# Tuning a minibinder against 6-carboxy-5,6,7,8-tetrahydropterin synthase

The target is 6-carboxy-5,6,7,8-tetrahydropterin synthase from Nitrospinota bacterium.

Target sequence: MGGYEIGAKSKFSAAHRLRGHRGACKELHGHNWTVEAVFGSAKLDKLGMVVDFHDVRSELEKLASMLDHKTLNNLPQLRGGNPTAERIAKFFFKGLEKSLGLKPTLVRVFETDDAWASYSE

Starting binder sequence: QPPTEEEVRRRQRRVKRGVRGDPALEDSIEAAQAVFRGSDGSPSSLEQQMRWVRHLERRIRAARAARQ

Here is the predicted structure of the unmutated complex.
């Protein structure tokens, strides 16, 4: 029933294009993206935490730096399809899971303040 | 101190000149311009634009130093 969550955000600026899109998105365009990661637990650890959000923020910033100031289409980390907000969300989710050894509740990626995609398992 | 539009435009022009003849930096300025325009309803703020301008200025300086 009850549970705890913590979250951290990071930002990066990047351009992308969506091949096969009918509109303006097929041309190179860019955003100032926000990524949010959420971790949850029914219990707190000895220090009263779900997980140390400073560790979450640090790893999130490392992953964001890989995308920052880039054209996402050129990055091997996003190979295999259009670099959409959805695929970016999965990239962060899997990267955080690998680096922290903990599965996030979700990762949410905002293209703009009011448009986002998320990934969860 | 928040940047003014005039300062951002002035430094963008200088950066555009500074990347000429360097294909890697020319590719980077194209990506920056795409981000500055943004998508419909979400153009970059002057602060966001200046952050990328400073990034390009650092890359230009590093490229010039490497040629020395």
């Amino acid at each position: 029933m009850g549970g705890y969550e913590i979250g951290a955000k990071s930002k990066f600026s990047a351009a992308h294009r969506l091949r096969g899109h009918r509109g303006a998105c097929k041309e190179l365009h860019g955003h100032n993206w926000t990524v949010e990661a959420v971790f949850g637990s029914a219990k707190l650890d000895k220090l009263g935490m779900v997980v140390d959000f400073h560790d979450v923020r640090s790893e999130l910033e490392k992953l964001a730096s890989m995308l920052d100031h880039k054209t996402l289409n050129n990055l091997p980390q996003l190979r295999g399809g259009n670099p959409t907000a959805e695929r970016i969300a999965k990239f962060f989710f899997k990267g955080l899971e690998k680096s922290l050894g903990l599965k996030p509740t979700l990762v949410r990626v905002f293209e703009t303040d009011d448009a986002w995609a998320s990934y969860s398992e | 101190q928040p940047p003014t539009e005039e300062e951002v435009r002035r430094r963008q022009r200088r950066v555009k000149r500074g990347v000429r003849g360097d294909p890697a930096l020319e590719d980077s300025i194209e990506a920056a311009q795409a981000v500055f325009r943004g998508s419909d309803g979400s153009p970059s703020s002057l602060e966001q634009q200046m952050r990328w301008v400073r990034h390009l200025e650092r890359r230009i300086r590093a490229a010039r130093a490497a040629r020395q």

Every structure and every change in binding described here is a computed prediction, unconfirmed by measurement.

## 1. Asp27→Glu and Gly38→Arg

If we introduce Asp27→Glu and Gly38→Arg into the starting binder, our first template, we see looser predicted binding. Both sit in helix 2, where Asp27 has no lasting target contact and Gly38 grazes target Gly30. The mutant cannot be placed reliably on the target, so its contacts are unknown, and either mutation could be responsible. The template stays.

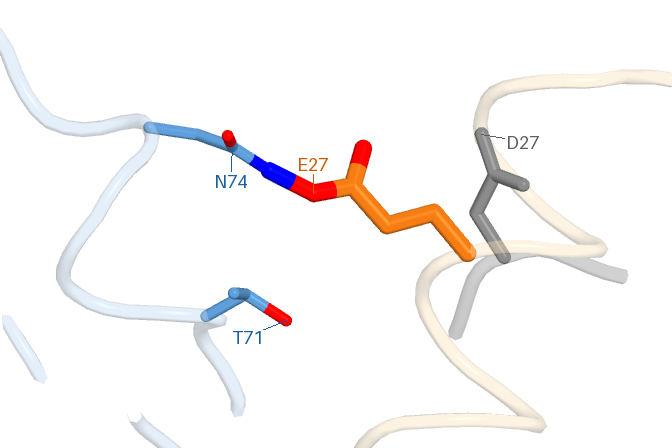
Asp27→Glu near target Thr71 and Asn74, with the old side chain gray, the new one orange and target residues blue. These views use one predicted model apiece and draw its polar contacts as dashes; some don't hold up in repeat predictions, and the text doesn't count them.

## 2. Ser42→Leu and Trp52→His

The short version for Ser42→Leu with Trp52→His: binding is predicted to be worse. Loop residue Ser42 makes no regular contact, but Trp52 in helix 3 rests against target Ser13 and His69. Histidine offers a smaller, more polar ring, which may cover that surface poorly, although the mutant gives no dependable model to check. We keep the template.

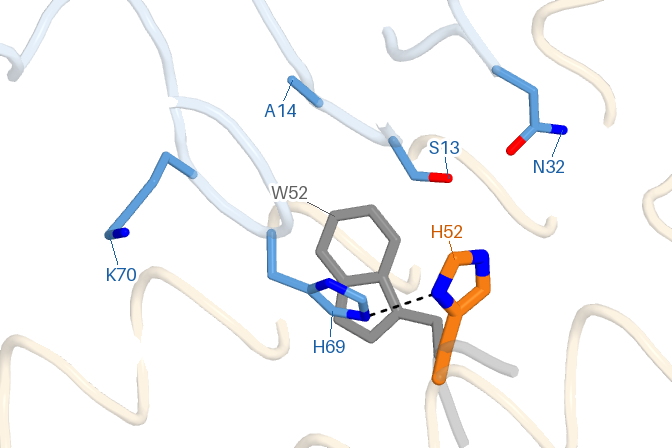
Trp52→His with target Ser13, Ala14, Asn32, His69 and Lys70.

## 3. Ala34→Val and Ser39→Val

After Ala34→Val and Ser39→Val, predicted binding is worse than the template's. Ala34 in helix 2 lies against target Leu28 and His29, while loop residue Ser39 skims target Gly30, His31 and Thr112. The mutant's placement is uncertain. Branched valine may crowd either site, and it also favors a helix less than alanine does. Neither mutation is retained.

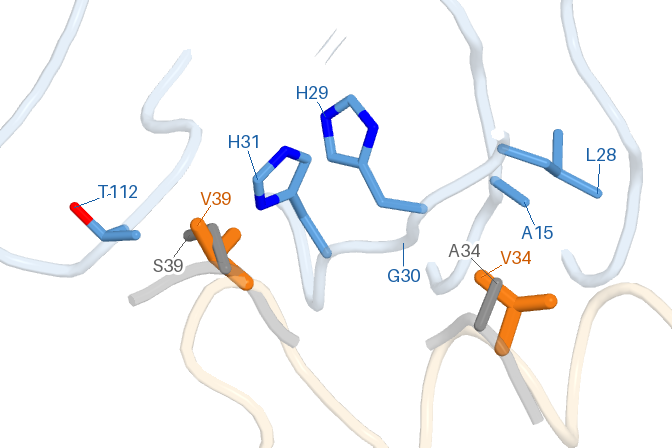
Ala34→Val and Ser39→Val with target Ala15, Leu28, His29, Gly30, His31 and Thr112.

## 4. Gln48→Asn

Consider Gln48→Asn. Relative to the template, predicted affinity is lowered. Gln48 in helix 3 leans on target Asn32 and hydrogen-bonds to it. Asparagine keeps the amide but is one methylene shorter, so reach may matter here. With no trustworthy model of the mutant complex, that remains an inference. Gln48 stays.

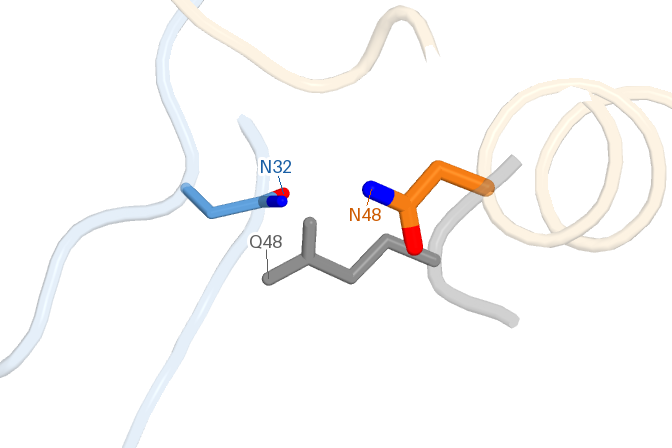
Gln48→Asn beside target Asn32.

## 5. Gly38→Arg

If we introduce Gly38→Arg alone, the prediction is looser binding. Gly38 only brushes target Gly30, and the arginine version finds no convincing position on the target. A long, charged side chain may not fit where there was none. This mutation is enough to account for the setback in mutant 1, leaving the effect of Asp27→Glu open. The template is unchanged.

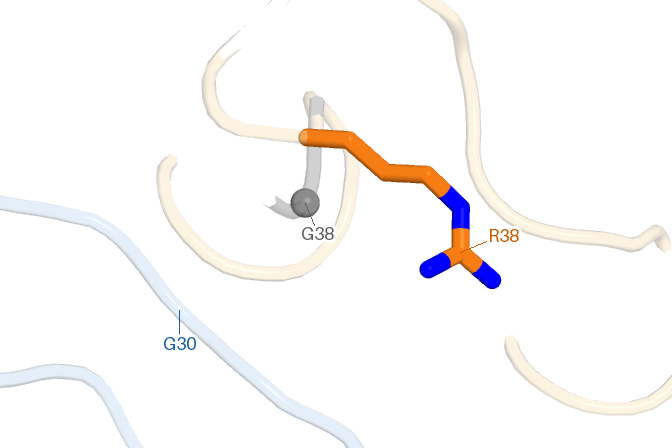
Gly38→Arg beside target Gly30.

## 6. Val35→Ala and Arg51→Gln

The short version for Val35→Ala with Arg51→Gln: expect worse binding. Val35 in helix 2 nestles against target Ala14, Ala15 and Gly30. Arg51 in helix 3 hydrogen-bonds to target Ser13 and forms a salt bridge with target Asp68. The pair removes both nonpolar bulk and a charge, and the mutant's uncertain placement does not reveal which matters. Both mutations are dropped.

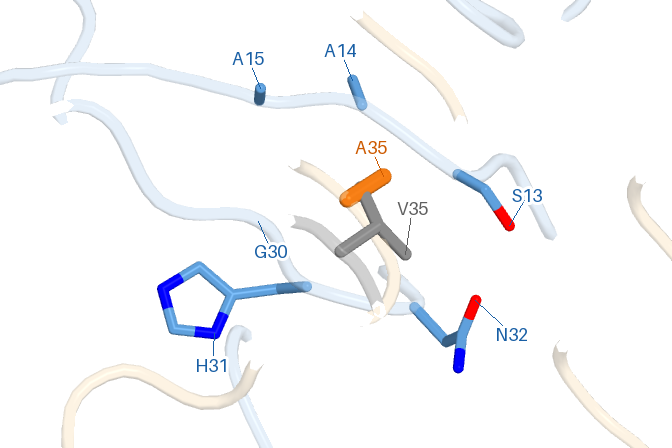
Val35→Ala with target Ser13, Ala14, Ala15, Gly30, His31 and Asn32.

## 7. Ser44→Val and Gln48→Tyr

With Ser44→Val and Gln48→Tyr, modelled binding is worse than that of the template. Both original helix 3 residues hydrogen-bond to target Asn32. Valine cannot do so through its side chain, and tyrosine's rigid ring may be awkward in the space glutamine occupies. No reliable complex emerges to test either idea, and the template stands.

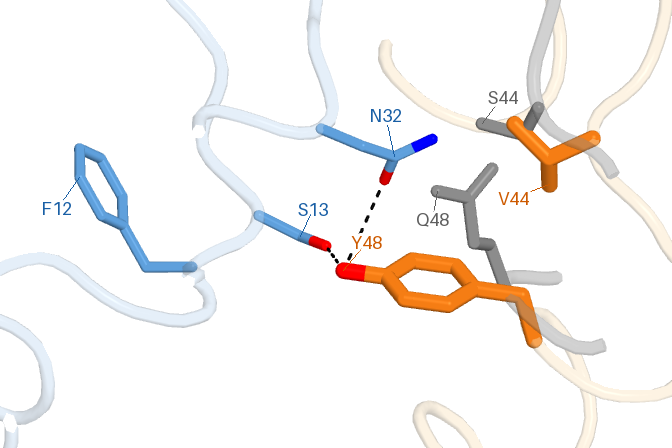
Gln48→Tyr and Ser44→Val with target Phe12, Ser13 and Asn32.

## 8. Ser44→Ala and Gln48→Met

Consider Ser44→Ala with Gln48→Met. Predicted affinity is neither appreciably raised nor lowered. The hydrogen bonds from these positions to target Asn32 disappear: Ala44 has no lasting contact, while Met48 settles against target Gly30 and His31.

The binder also shifts. Its Asp27 meets target Lys70, its Ser28 hydrogen-bonds to the backbone of target His69, and its Glu30 forms a salt bridge with target Arg17. Meanwhile, binder Ala34 leaves target His29, and binder Val35 loses its packing with target Ala14 and Gly30. Gains and losses appear to cancel, and the template stays.

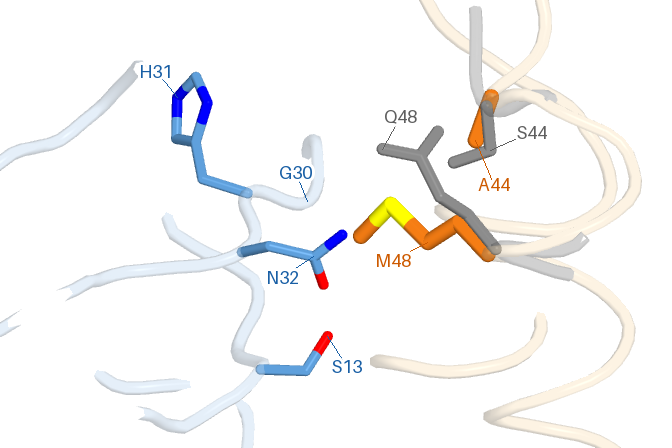
Gln48→Met and Ser44→Ala with target Ser13, Gly30, His31 and Asn32, the old binder overlaid on the new pose.

## 9. Ser28→Thr and Gln48→Met

If we introduce Ser28→Thr and Gln48→Met, we see tighter predicted binding. In helix 2, Thr28 grazes target His69, where serine had no regular contact. Met48 gives up glutamine's hydrogen bond but spreads across target Gly30, His31 and Asn32, a surface its long, flexible side chain seems to suit.

The binder shifts again, with the same losses at its Ala34 and Val35. Its Glu30 pairs with target Arg17, its Asp40 meets target Ala24, and its Trp52 hydrogen-bonds to target Ser13. Since mutant 8 also carries Met48, the gain may depend on adding Thr28 or keeping Ser44. This mutant becomes the template.

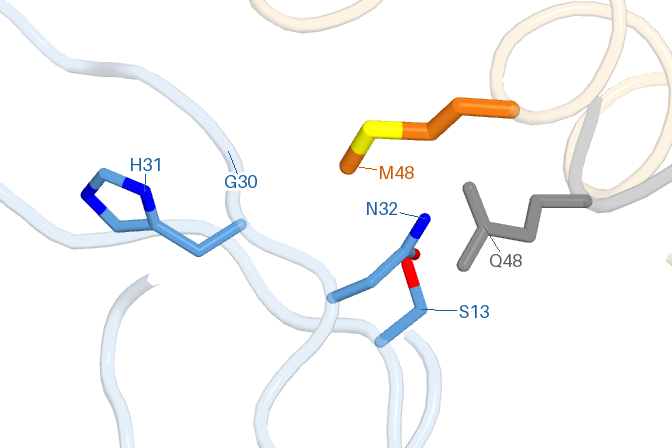
Gln48→Met with target Ser13, Gly30, His31 and Asn32.

## 10. Glu30→Lys and Met48→Ala

The short version for Glu30→Lys with Met48→Ala: binding is computed to be worse. Reversing the charge at position 30 in helix 2 removes the salt bridge with target Arg17 and leaves only a glancing contact with target Leu28. Ala48 merely brushes target Asn32, abandoning methionine's broad patch.

Binder Ala34 and Val35 recover their earlier contacts, but binder Asp40 leaves target Ala24 and binder Trp52 leaves target Ala14. Either mutation plausibly contributes to the decline, and neither is kept.

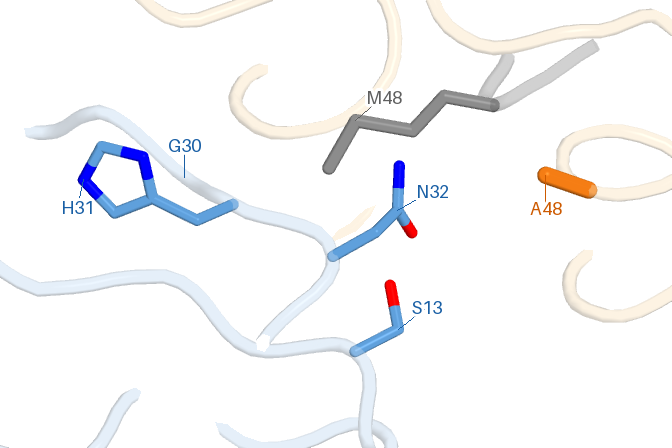
Met48→Ala with target Ser13, Gly30, His31 and Asn32.

## 11. Arg51→Pro and His55→Gln

After Arg51→Pro and His55→Gln, predicted binding is far worse than the template's. In this template, Arg51 hydrogen-bonds to target Asn32, and both helix 3 residues lie against target His69. Proline lacks the backbone NH that a helix needs and may distort this stretch, while glutamine removes a contacting ring. The mutant cannot be positioned with confidence and is set aside.

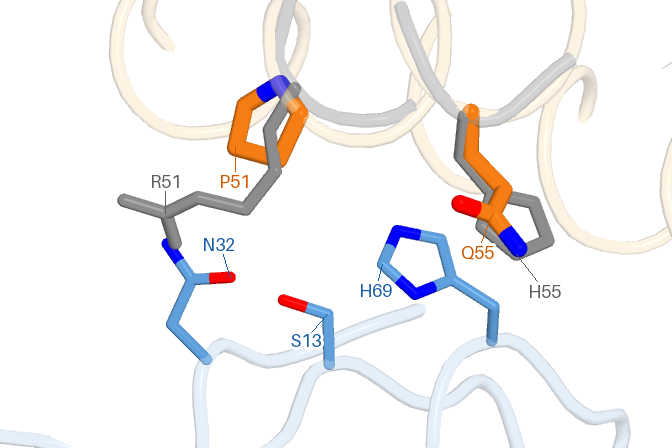
Arg51→Pro and His55→Gln with target Ser13, Asn32 and His69.

## 12. Ala31→Tyr and Asp40→Tyr

Consider Ala31→Tyr with Asp40→Tyr. Relative to the template, predicted affinity is greatly lowered. Ala31 in helix 2 lightly touches target Ala15, Leu28, Lys70 and Thr71, and loop residue Asp40 rests on target Ala24. A site with such close neighbors may have no room for tyrosine, but the mutant yields no dependable complex and the two mutations cannot be separated. The template stays.

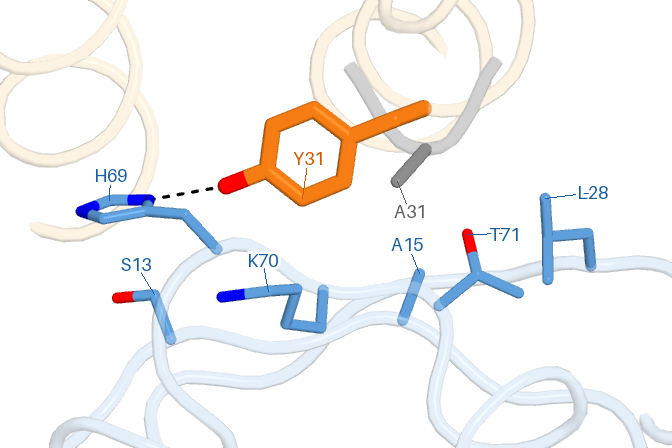
Ala31→Tyr with target Ser13, Ala15, Leu28, His69, Lys70 and Thr71.

## 13. Asp27→His and Asp40→Asn

If we introduce Asp27→His and Asp40→Asn, the model gives looser binding. Asp27 skims target Thr71 and Asn74, whereas His27 skims only Thr71. Asn40 loses aspartate's contact with target Ala24. These modest changes explain little, though removing negative charge near a target surface bearing Arg17 and Lys70 may contribute. Both aspartates remain.

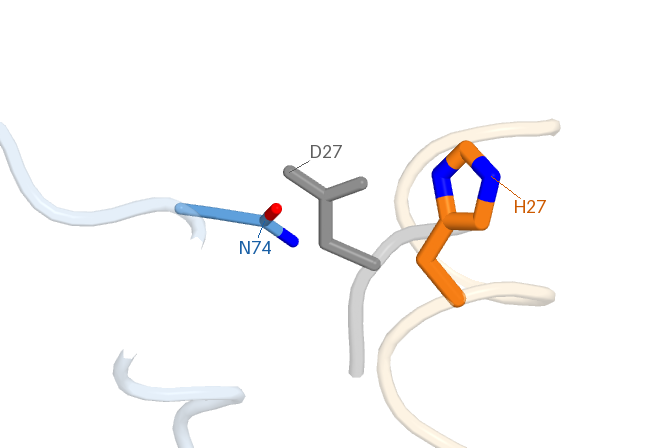
Asp27→His near target Asn74.

## 14. Arg51→Met

The short version for Arg51→Met: binding is predicted to be better. Arginine's hydrogen bond to target Asn32 and its packing with target His69 give way to faint contacts with those residues and target Ser13. Binder Asp40 also leaves target Ala24. The contacts therefore do not explain the gain. One possibility is that a bulky positive group is costly near target His69 and Lys70. This mutant becomes the template.

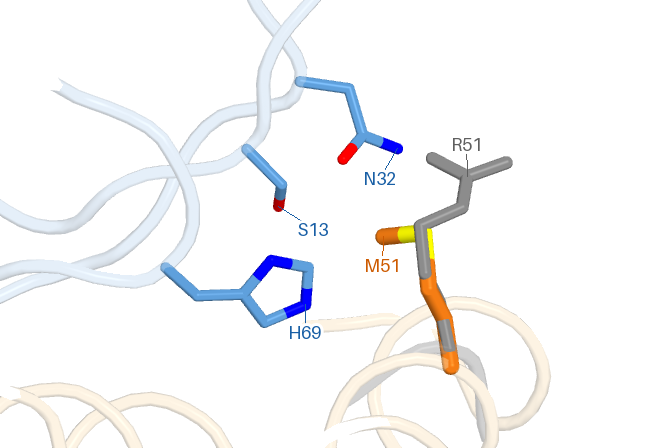
Arg51→Met with target Ser13, Asn32 and His69.

## 15. Val35→Ile and Met48→Leu

With Val35→Ile and Met48→Leu, computed binding is far worse than that of the template. Val35 now only grazes target Gly30, while Met48 covers target Gly30, His31 and Asn32. Both mutations preserve nonpolar character, so shape is the likelier problem: isoleucine adds bulk, and leucine branches where methionine is slender. The mutant has no credible placement, and we keep the template.

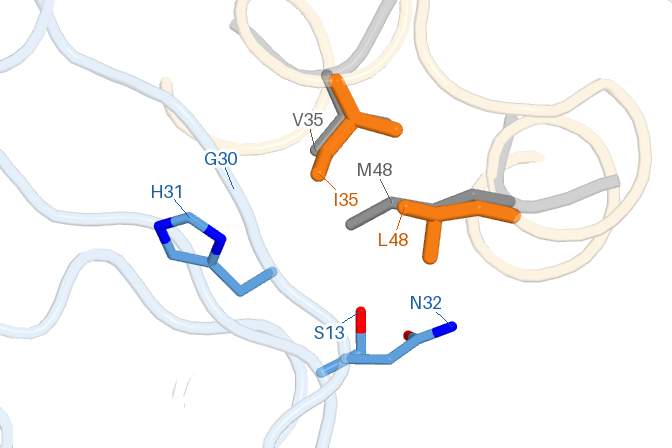
Met48→Leu and Val35→Ile with target Ser13, Gly30, His31 and Asn32.

## 16. Asp27→Gln and Ala31→Thr

Consider Asp27→Gln with Ala31→Thr. Expected affinity is sharply lowered. In the current template, Asp27 forms a salt bridge with target Lys70. Ala31 fits against target Lys70 and Thr71, and its backbone hydrogen-bonds to Thr71. Glutamine removes the charge and threonine may crowd this close approach, though the mutant's position is too uncertain to confirm either explanation. Neither mutation goes forward.

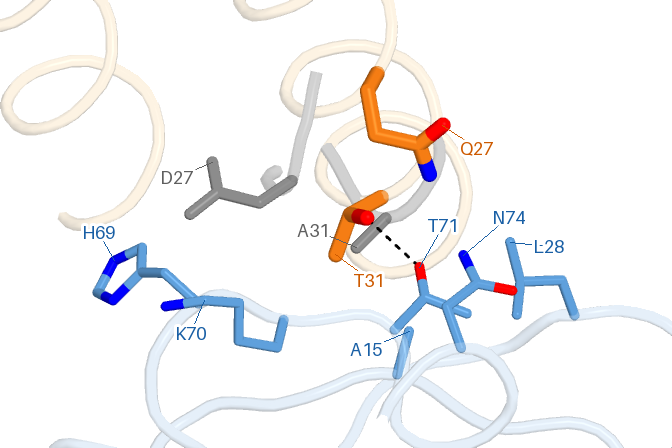
Ala31→Thr and Asp27→Gln with target Ala15, Leu28, His69, Lys70, Thr71 and Asn74.

## 17. Gln33→Glu and Met51→Asp

If we introduce Gln33→Glu and Met51→Asp, we see tighter predicted binding. Position 33 in helix 2 has no lasting target contact before or after. Asp51 replaces methionine's faint contacts with a hydrogen bond to target His69, for which a carboxylate is a natural partner. Binder Asp27 also gains packing and backbone-mediated hydrogen bonding with target Thr71.

Asp51 offers the more visible explanation, but Glu33 may help through its charge. Both enter the new template.

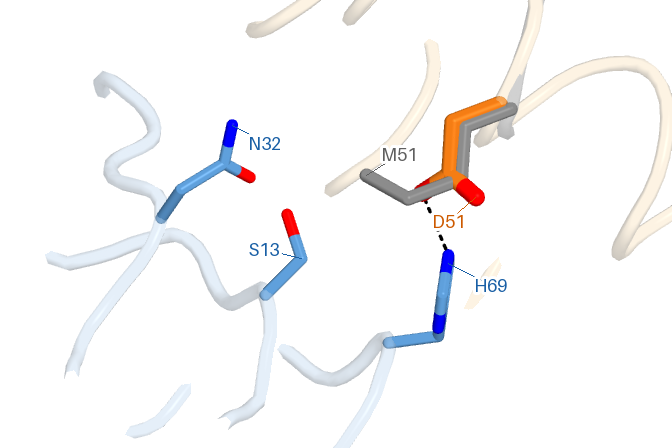
Met51→Asp with target Ser13, Asn32 and His69.

## 18. Val35→Ala and Ser39→Val

The short version for Val35→Ala with Ser39→Val: expect far worse binding. Ala35 loses valine's light touch on target Gly30, while Val39 presses against target His29, which serine only brushed. Binder Asp27 loses its packing and hydrogen bonding with target Thr71. A closer contact in the loop may thus come at the expense of the fit along helix 2. The template is retained.

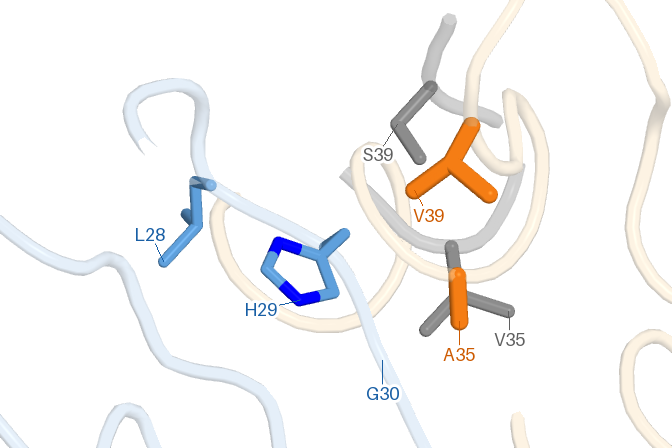
Ser39→Val and Val35→Ala with target Leu28, His29 and Gly30.

## 19. Gln49→Ala and Ala62→Glu

After Gln49→Ala and Ala62→Glu, predicted binding is better than the template's. Neither helix 3 position makes a lasting target contact in either design. Elsewhere, binder Trp52 gains contact with target Lys70, while binder Asp27 loses its interactions with target Thr71. The benefit is presumably indirect, perhaps from alanine's preference for helices or glutamate's negative charge. Both mutations are kept.

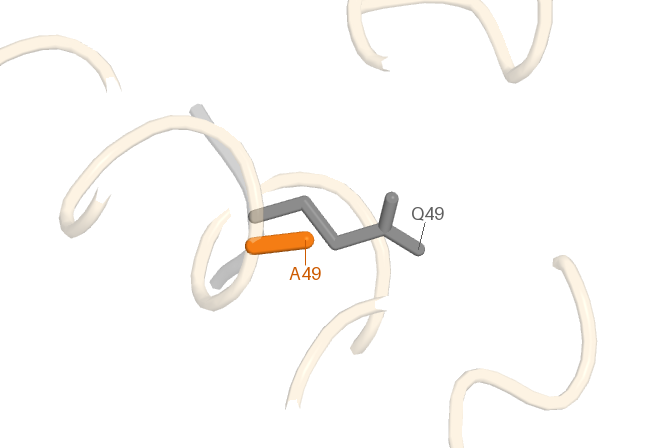
Gln49→Ala, with no target residue near enough to be drawn.

## The resulting binder

Mutant 19 is the best design overall, with a confidently modelled interface and far better predicted binding than the starting binder. It carries Ser28→Thr, Gln33→Glu, Gln48→Met, Gln49→Ala, Arg51→Asp and Ala62→Glu.

Final binder sequence: QPPTEEEVRRRQRRVKRGVRGDPALEDTIEAAEAVFRGSDGSPSSLEMAMDWVRHLERRIREARAARQ

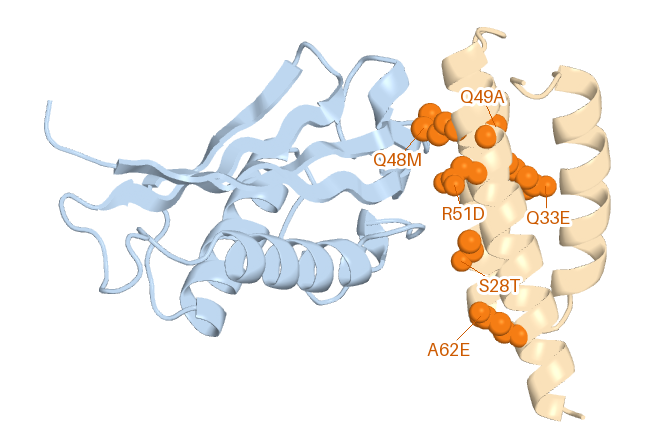
The whole final complex, with the target pale blue, the binder pale orange and side chains that differ from the start as orange spheres.

## What the target asks of a binder

The predictions favor an interface carried mainly by helix 3. Binder position 48 suits a long, unbranched methionine lying across target Gly30, His31 and Asn32. Position 51 does better with methionine than with arginine, and the best design has an aspartate there, hydrogen-bonded to target His69. Binder Trp52 supplies a broad ring against target Ser13, Ala14, His69 and Lys70, along with a hydrogen bond to Ser13, and binder His55 adds another ring against target His69.

On helix 2, binder Glu30 and Ala34 rest against target Leu28. The predictions favor keeping binder positions 31, 34 and 38 small, with valine at 35, serine at 39 and acidic residues at 27, 30 and 40. The later gains all make the binder more negative, although charge alone is never tested.

The predictions argue against arginine at binder position 38, proline within helix 3, a smaller ring at 52, and short or branched side chains at 48. Most of these preferences come from paired mutations, so they are firmest for Gly38→Arg, Gln48→Asn and Arg51→Met, each of which is modelled on its own.